Q: The target is the conjugal transfer protein TraD from Alphaproteobacteria.

Target sequence: MPRTTLAERQERLAQQRARLSLEENRLREAERKARTRRLIEAGGLVDKAGLLGLRSNILYGGLLSLAQASADPDRLARWSIAGGQAFDRDAKARAAGREPLILTAAQPLATAAATRLRALGFRWSKVLSHWEGVALYDEVKLLADELGASLRRVAAPTPADGSVDATEERA

Starting minibinder: SRSSENSKLTDDQYAFLVRQGDRLMRDARRKGYSEDEGFDAAREYFEFVLGPEKVEADFDEWRDEYRRR

In silico complex, binder last:
Amino acid sequence: MPRTTLAERQERLAQQRARLSLEENRLREAERKARTRRLIEAGGLVDKAGLLGLRSNILYGGLLSLAQASADPDRLARWSIAGGQAFDRDAKARAAGREPLILTAAQPLATAAATRLRALGFRWSKVLSHWEGVALYDEVKLLADELGASLRRVAAPTPADGSVDATEERA
Amino acid sequence: SRSSENSKLTDDQYAFLVRQGDRLMRDARRKGYSEDEGFDAAREYFEFVLGPEKVEADFDEWRDEYRRR
Repeated sequence: MPRTTLAERQERLAQQRARLSLEENRLREAERKARTRRLIEAGGLVDKAGLLGLRSNILYGGLLSLAQASADPDRLARWSIAGGQAFDRDAKARAAGREPLILTAAQPLATAAATRLRALGFRWSKVLSHWEGVALYDEVKLLADELGASLRRVAAPTPADGSVDATEERA
Repeated sequence: SRSSENSKLTDDQYAFLVRQGDRLMRDARRKGYSEDEGFDAAREYFEFVLGPEKVEADFDEWRDEYRRR
């Protein structure tokens, strides 16, 4: 009786089961990651709406009311327009906002001020004797004014779309 | 601008790199920094202005040309 034929079939089945188990685990991990991303995105919307600080009972009750109101198609249409406009404003602000900035201080900054600049993404360049960072001008300007530091934009050609040319002029 | 095979900067961006790089090296020398310290600071500067992934080959080309002067 060819023992190897039955043993070969059993071994192949065990290998198939092991591969299937590994694939199922990978799928579960992918589903968990996708769910986590969706939850984070929804939490980000709650934060954008200014509701993140509500206690859970208040937030949940508010969301239940929202869900009930969502049965009205005219409301959904208005919400879609309002949400789209808010997203467009945010996207426009981001597209226009973060830029290379140079901050120059006449005196060494206190540790707390340097920590705040590093939190905004700035680095000190000892050779160039200034702070370099990619940030929103208006946010950094408030801090620069507190510190008595100057803040300027770098006039450099951008890689986006070729819509901006570096026609010199500075200095 | 002399492009390498791996160049990712536009011609305008490379012209900016050359002009500002030459200036930065003069400033570093005036402050008493070594040439290598100047190049290190310039690389960080262009990476912050133009993006780190786009600068690598073009910075090396400019640096090598600068050294040949």

All structures and binding effects discussed here are computed predictions, not laboratory measurements. With the starting design as the reference, does the mutation Y33L strengthen binding?

A: No, predicted binding gets far weaker. The binder's Y33, in a loop, rests against target K126 and V127 and hydrogen-bonds to the K126 backbone. With leucine, the binder cannot be placed reliably. The aromatic ring, its hydroxyl or both probably help hold this target loop.

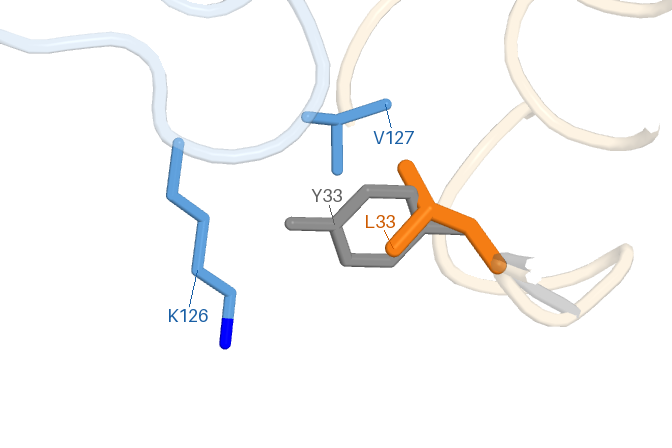
Y33L overlaid on the reference pose, with the old side chain gray, the new one orange, and target K126 and V127 blue. These views use one predicted model apiece and draw its polar contacts as dashes; the text counts only contacts that most of the models share.

Q: Does L24M/F48H make this a better or a worse binder?

A: A far worse one, by prediction. In the reference, binder L24 in helix 1 meets target L128, while F48 in helix 2 lies across target P100, L101, I102, E132, G133, V134 and V154. The variant has no dependable placement. Polar histidine may suit that largely nonpolar patch poorly, though the two mutations are not separated.

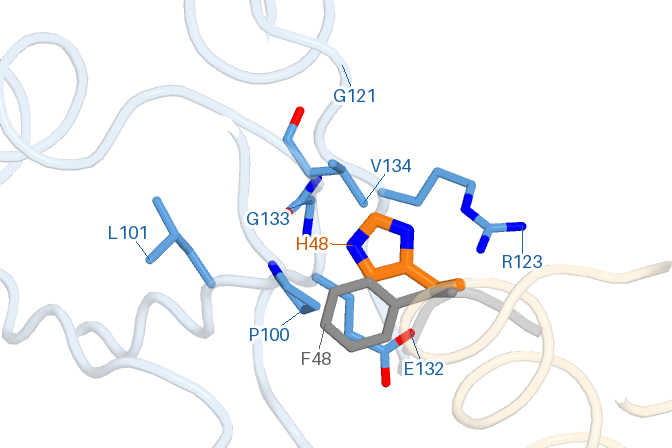
F48H overlaid on the reference pose, near target P100, L101, E132, G133 and V134.

Q: Explain what F48L does to binding.

A: It impairs predicted binding. Leucine still reaches target P100, E132, G133 and V134, but lets go of L101, I102 and V154. Being hydrophobic is apparently not enough: a broad, flat ring covers more of these strands.

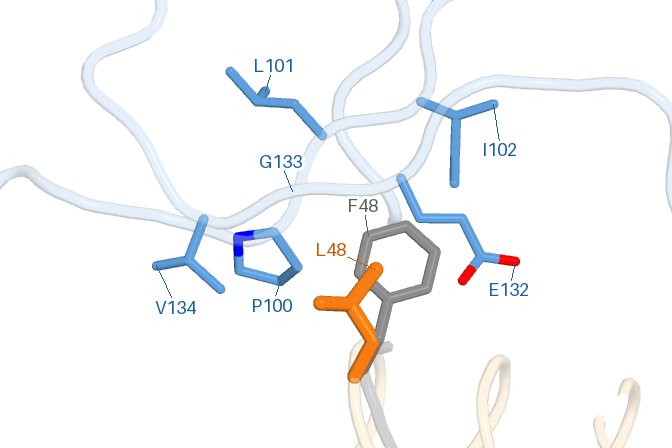
F48L with the old binder overlaid on the new pose, beside target P100, L101, I102 and E132 to V134.

Q: What's E37Y likely to do to binding?

A: Likely diminish it sharply, according to the prediction. Binder E37 in helix 2 only grazes target V127, yet tyrosine leaves the binding arrangement uncertain. So faint a contact does not explain the drop, although a bulky ring might crowd the target loop.

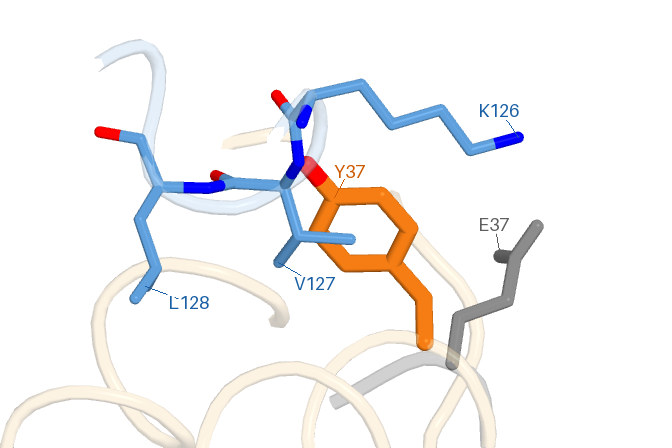
E37Y overlaid on the reference pose, beside target K126, V127 and L128.

Q: If we introduce F16D/K54Y, should we expect the binder to improve?

A: No, expect a decline. Binder F16 in helix 1 lies against target A156 and P157, and K54 in helix 3 brushes target P159. Neither replacement keeps a consistent contact, and the binder shifts, with its E44 now meeting target R123. Putting a charge where a ring covered nonpolar residues is a plausible cause, but K54Y may contribute.

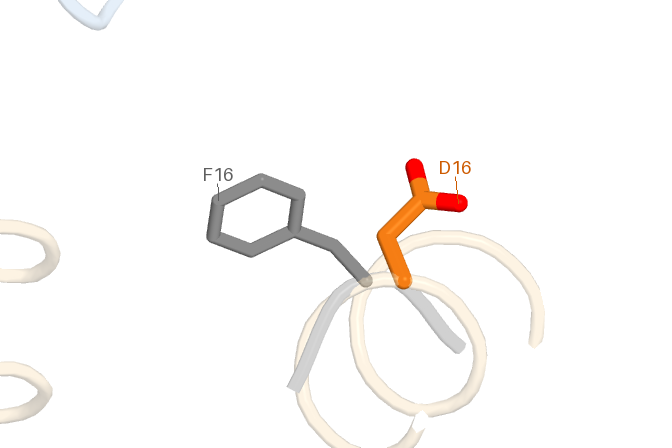
F16D with the old binder overlaid on the new pose and no target residue close enough to draw.

Q: How does the D12R variant stack up against the reference on binding?

A: Ahead of it in the prediction, so it becomes the reference. Aspartate at this helix 1 position hardly reaches target P157, whereas arginine settles against it, probably helped by its longer hydrocarbon stem. Binder Q13 also gains contact with target P159, and binder E44 with target R123.

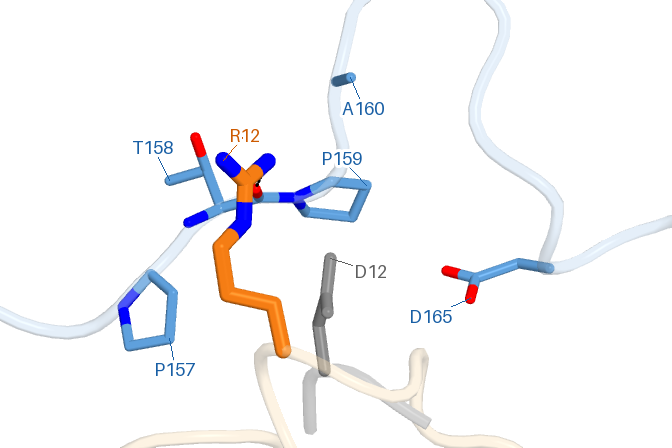
D12R beside target P157, T158, P159, A160 and D165.

Q: Does F16Y/L50Y strengthen binding?

A: Yes, it strengthens predicted binding, and both mutations carry forward. Binder Y16 keeps the ring contact with target A156 and P157. In helix 2, where L50 had no lasting contact, Y50 hydrogen-bonds to the target's P157 backbone. That bond may explain the gain, though neither mutation is tested alone. The design improves despite losing the binder's Q13 and E44 contacts with target P159 and R123, and its Y33 hydrogen bond.

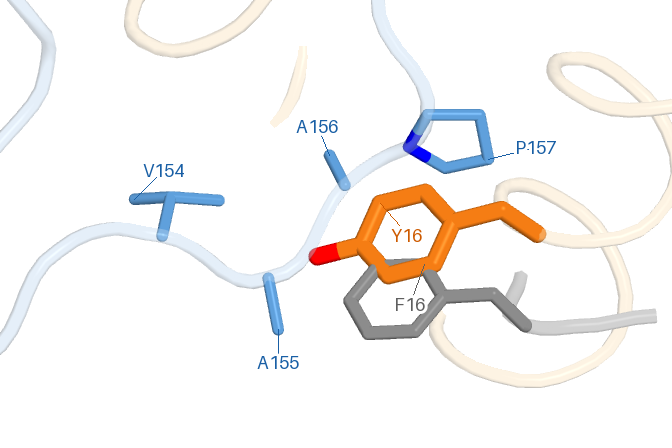
F16Y beside target V154, A155, A156 and P157.

Q: Would you judge the K54G design a better or a worse binder?

A: Neither; it is predicted to stay comparable, and the reference keeps K54. Glycine gives up a faint touch on target P159. The binder shifts, bringing its L24 and A28 against target V127 and its E37 into a salt bridge with target K126, without net benefit. The lysine seems dispensable.

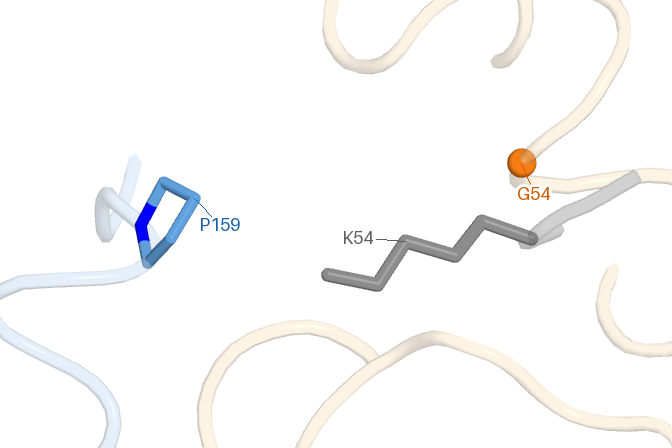
K54G beside target P159.

Q: Explain what L9W/F48I does to binding.

A: It severely impairs modelled binding. Binder position 9, in a loop, has no consistent target contact with either residue. I48 loses target L101, I102 and V154, as leucine did, again suggesting that the ring matters, though W9 may share the blame.

Elsewhere, binder Q13 and Y50 lose interactions with target P157, and Y16 with target A156, while binder E44 comes near the like-charged target E132. The binder's restored Y33 hydrogen bond and a new Y45 contact with target H130 do not compensate.

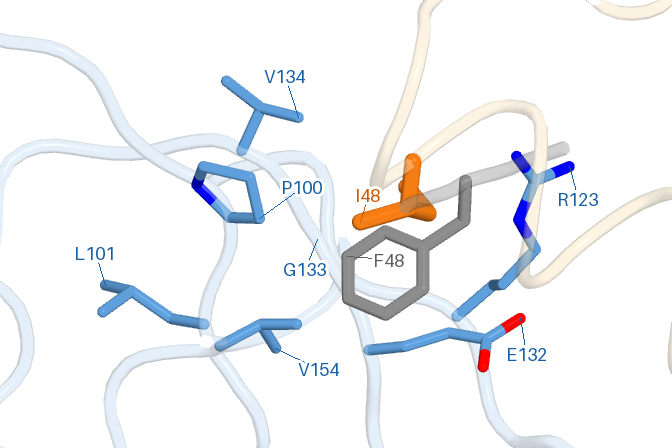
F48I among target P100, L101, R123, E132, G133, V134 and V154.

Q: What's L24I likely to do to binding?

A: Likely enhance it, and on that prediction I24 joins the reference. Both isomers rest on target L128. Binder Y33 regains its hydrogen bond to the target's K126 backbone, and binder E37 forms a salt bridge with that lysine, while binder Y45 and V49 loosen from target L128 and V154. Branching closer to the backbone may subtly reseat the binder against this loop.

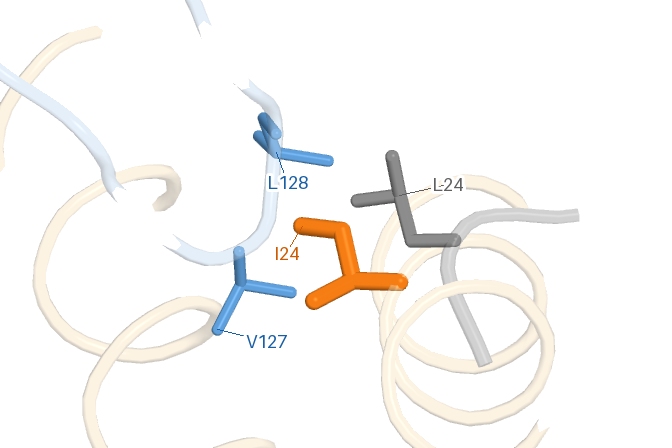
L24I beside target V127 and L128.

Q: If we introduce Q13K/V49W, should we expect an improvement?

A: No, expect a steep decline. Binder Q13 in helix 1 lies against target P157 and hydrogen-bonds to its backbone, while V49 in helix 2 skims target P100, V154 and A156. With both changed, no trustworthy arrangement emerges. Tryptophan may be too large here, or lysine may disturb the P157 contact.

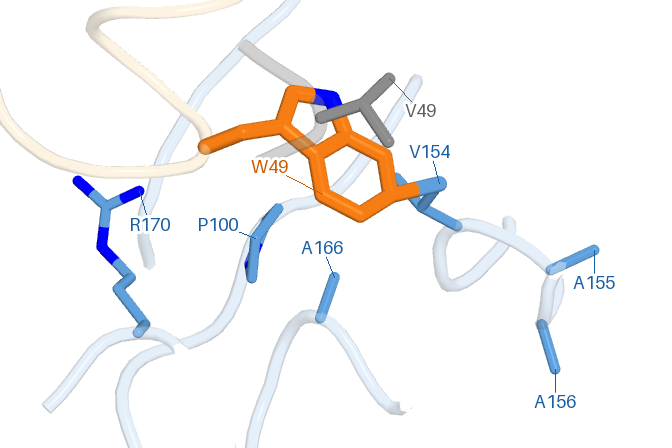
V49W near target P100, V154, A155 and A156.

Q: How does R12K stack up against the reference?

A: Roughly level in predicted binding, so R12 stays. Lysine leans on target P157 just as arginine does. This suggests that a long, positively charged side chain serves here, with no special need for arginine's guanidinium group.

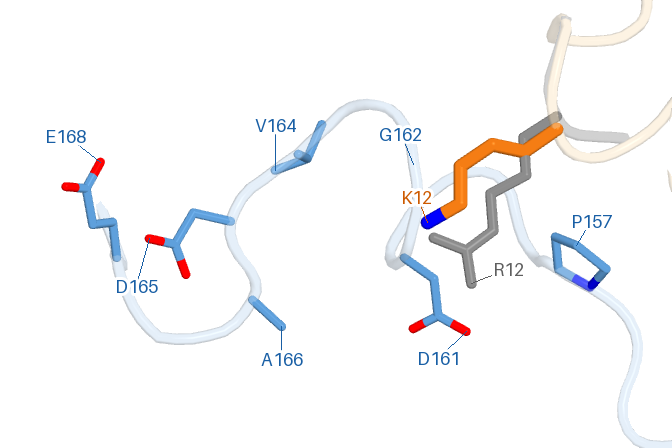
R12K with target P157, D161, D165 and E168 among the residues drawn.

Q: Does I24N/Y33I strengthen binding?

A: No, predicted binding gets weaker. Binder N24 only brushes target V127 and L128, and I33 keeps contact with target K126 and V127 but loses the hydrogen bond. Either loss could matter. New contacts from binder A28, Y45 and F48 to target V127, L128 and V134, respectively, fail to make up the difference.

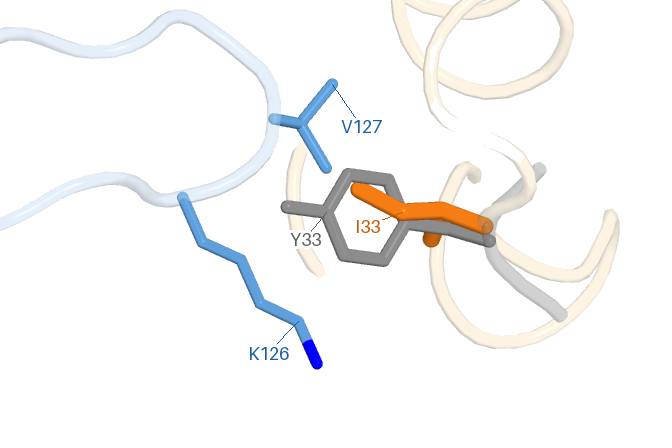
Y33I beside target K126 and V127.

Q: Does Y16W turn this into a better or a worse binder?

A: Neither; computed binding stays comparable, and Y16 is kept. Tryptophan extends the contact from target A156 and P157 to V154 and A155, and binder Y45 and V49 return to target L128 and V154. One ring apparently supplies most of what this position can offer.

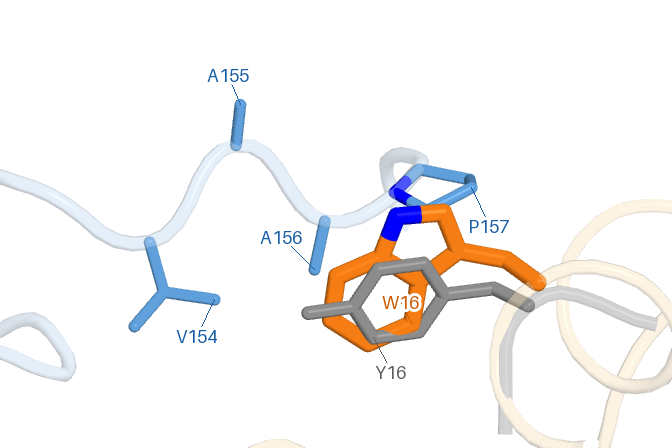
Y16W beside target V154, A155, A156 and P157.

Q: Explain what Y16Q does to binding.

A: It impairs binding in the prediction. Glutamine fails to hold target A156 and P157, the binder shifts, and its R12 contact and Y50 hydrogen bond to target P157 both disappear. Phenylalanine, tyrosine and tryptophan all engage this stretch while aspartate and glutamine do not, so an aromatic face probably steadies this part of the interface.

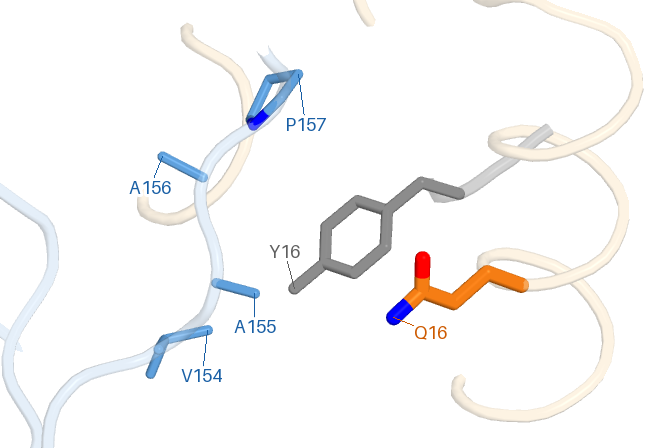
Y16Q near target V154, A155, A156 and P157.

Q: What's D27Y likely to do to binding?

A: Likely diminish it greatly, the prediction says. Binder D27 in helix 1 makes only glancing contact with target L128, but with tyrosine the binder finds no reliable position. The contacts do not reveal why; crowding beside the target loop is one possibility.

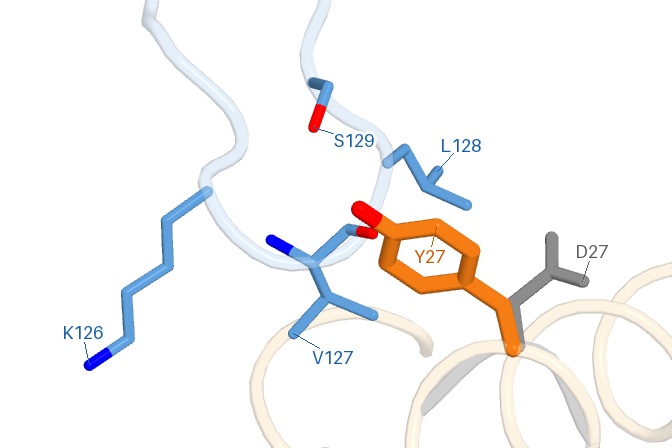
D27Y overlaid on the reference pose, beside target K126, V127, L128 and S129.

Q: If we introduce E37Q, should we expect the binder to improve?

A: No, expect no meaningful change, and E37 remains. Glutamine loses the salt bridge to target K126 and just grazes target V127, so the charge pair seems to add little. Set beside the earlier tyrosine, this suggests that size matters more than charge here.

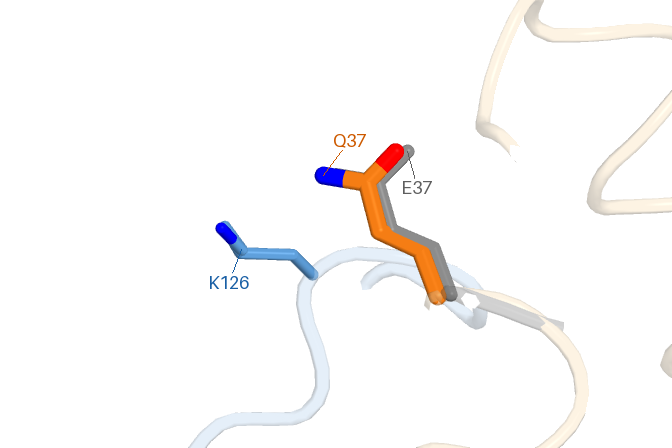
E37Q beside target K126.

Q: How does Y45S compare with the reference on binding?

A: It is predicted to fall behind. Binder Y45 in helix 2 lightly touches target I102, L128, E132 and V154, and serine retains only faint contact with L128 and E132. The ring may fill space between the target's strands and loop, or support the binder's own fold; such light contacts cannot settle which.

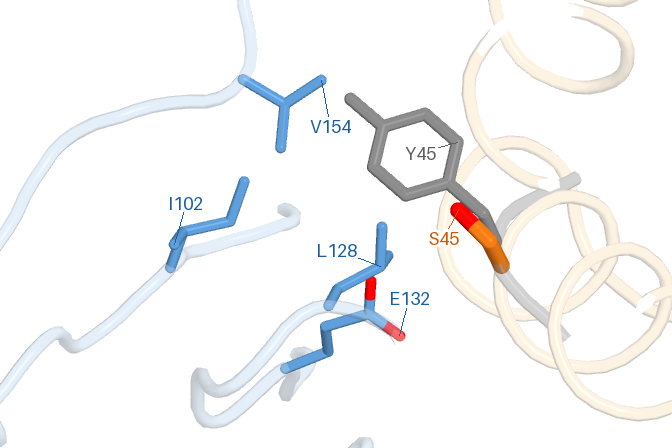
Y45S among target I102, L128, E132 and V154.

Q: Does Q13I strengthen binding?

A: No, modelled binding stays about the same, so Q13 is retained. Isoleucine loses the hydrogen bond to the target's P157 backbone and scarcely reaches that residue. The binder shifts and its V49 meets target V154, which may offset the loss.

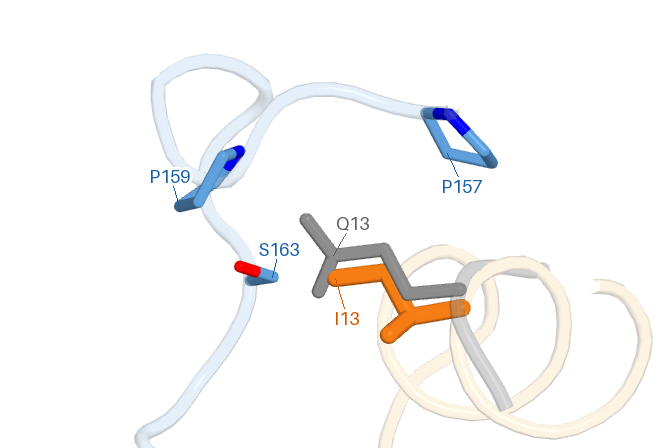
Q13I with the old binder overlaid on the new pose, near target P157, P159 and S163.

Q: Which design comes out best overall?

A: The one carrying D12R/F16Y/L24I/L50Y. It is predicted to bind far better than the start, with a confidently modelled interface.

Its sequence: SRSSENSKLTDRQYAYLVRQGDRIMRDARRKGYSEDEGFDAAREYFEFVYGPEKVEADFDEWRDEYRRR

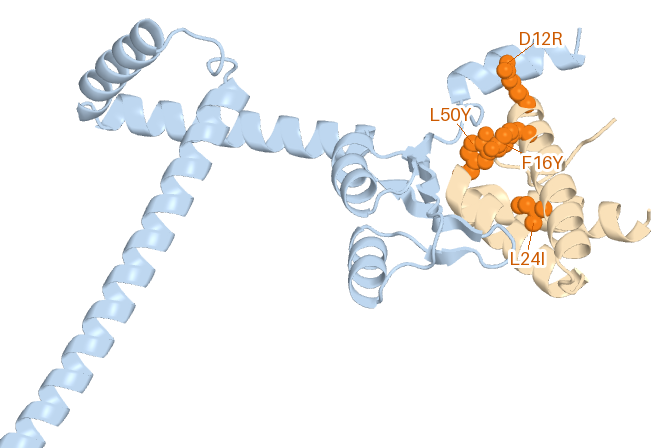
The whole final complex, with the target pale blue, the binder pale orange, and side chains that differ from the start as orange spheres.

Q: What does this target want from a binder?

A: The predictions favor a hold on three areas. On the target's strands, around P100 to I102 and E132 to G133, they favor phenylalanine at binder position 48, with tyrosine nearby at 45.

At the target's K126 to S129 stretch, they favor isoleucine at binder position 24 and tyrosine at 33. Binder K31 adds hydrogen bonds to target S129 and the V127 backbone, and binder A41 sits against V127, though neither is varied. Binder position 37 accepts glutamate or glutamine.

Around target A156 and P157, they favor an aromatic ring at binder position 16 and arginine or lysine at 12. Binder Y50 supplies a hydrogen bond to the target's backbone, though its benefit is seen only together with F16Y, while the one from binder Q13 appears replaceable.

The predictions disfavor aliphatic replacements at binder position 48, leucine at 33, serine at 45, nonaromatic polar residues at 16, tyrosine at 27 or 37, and the Q13K/V49W pair. A position that hardly touches the target does not necessarily welcome a larger side chain.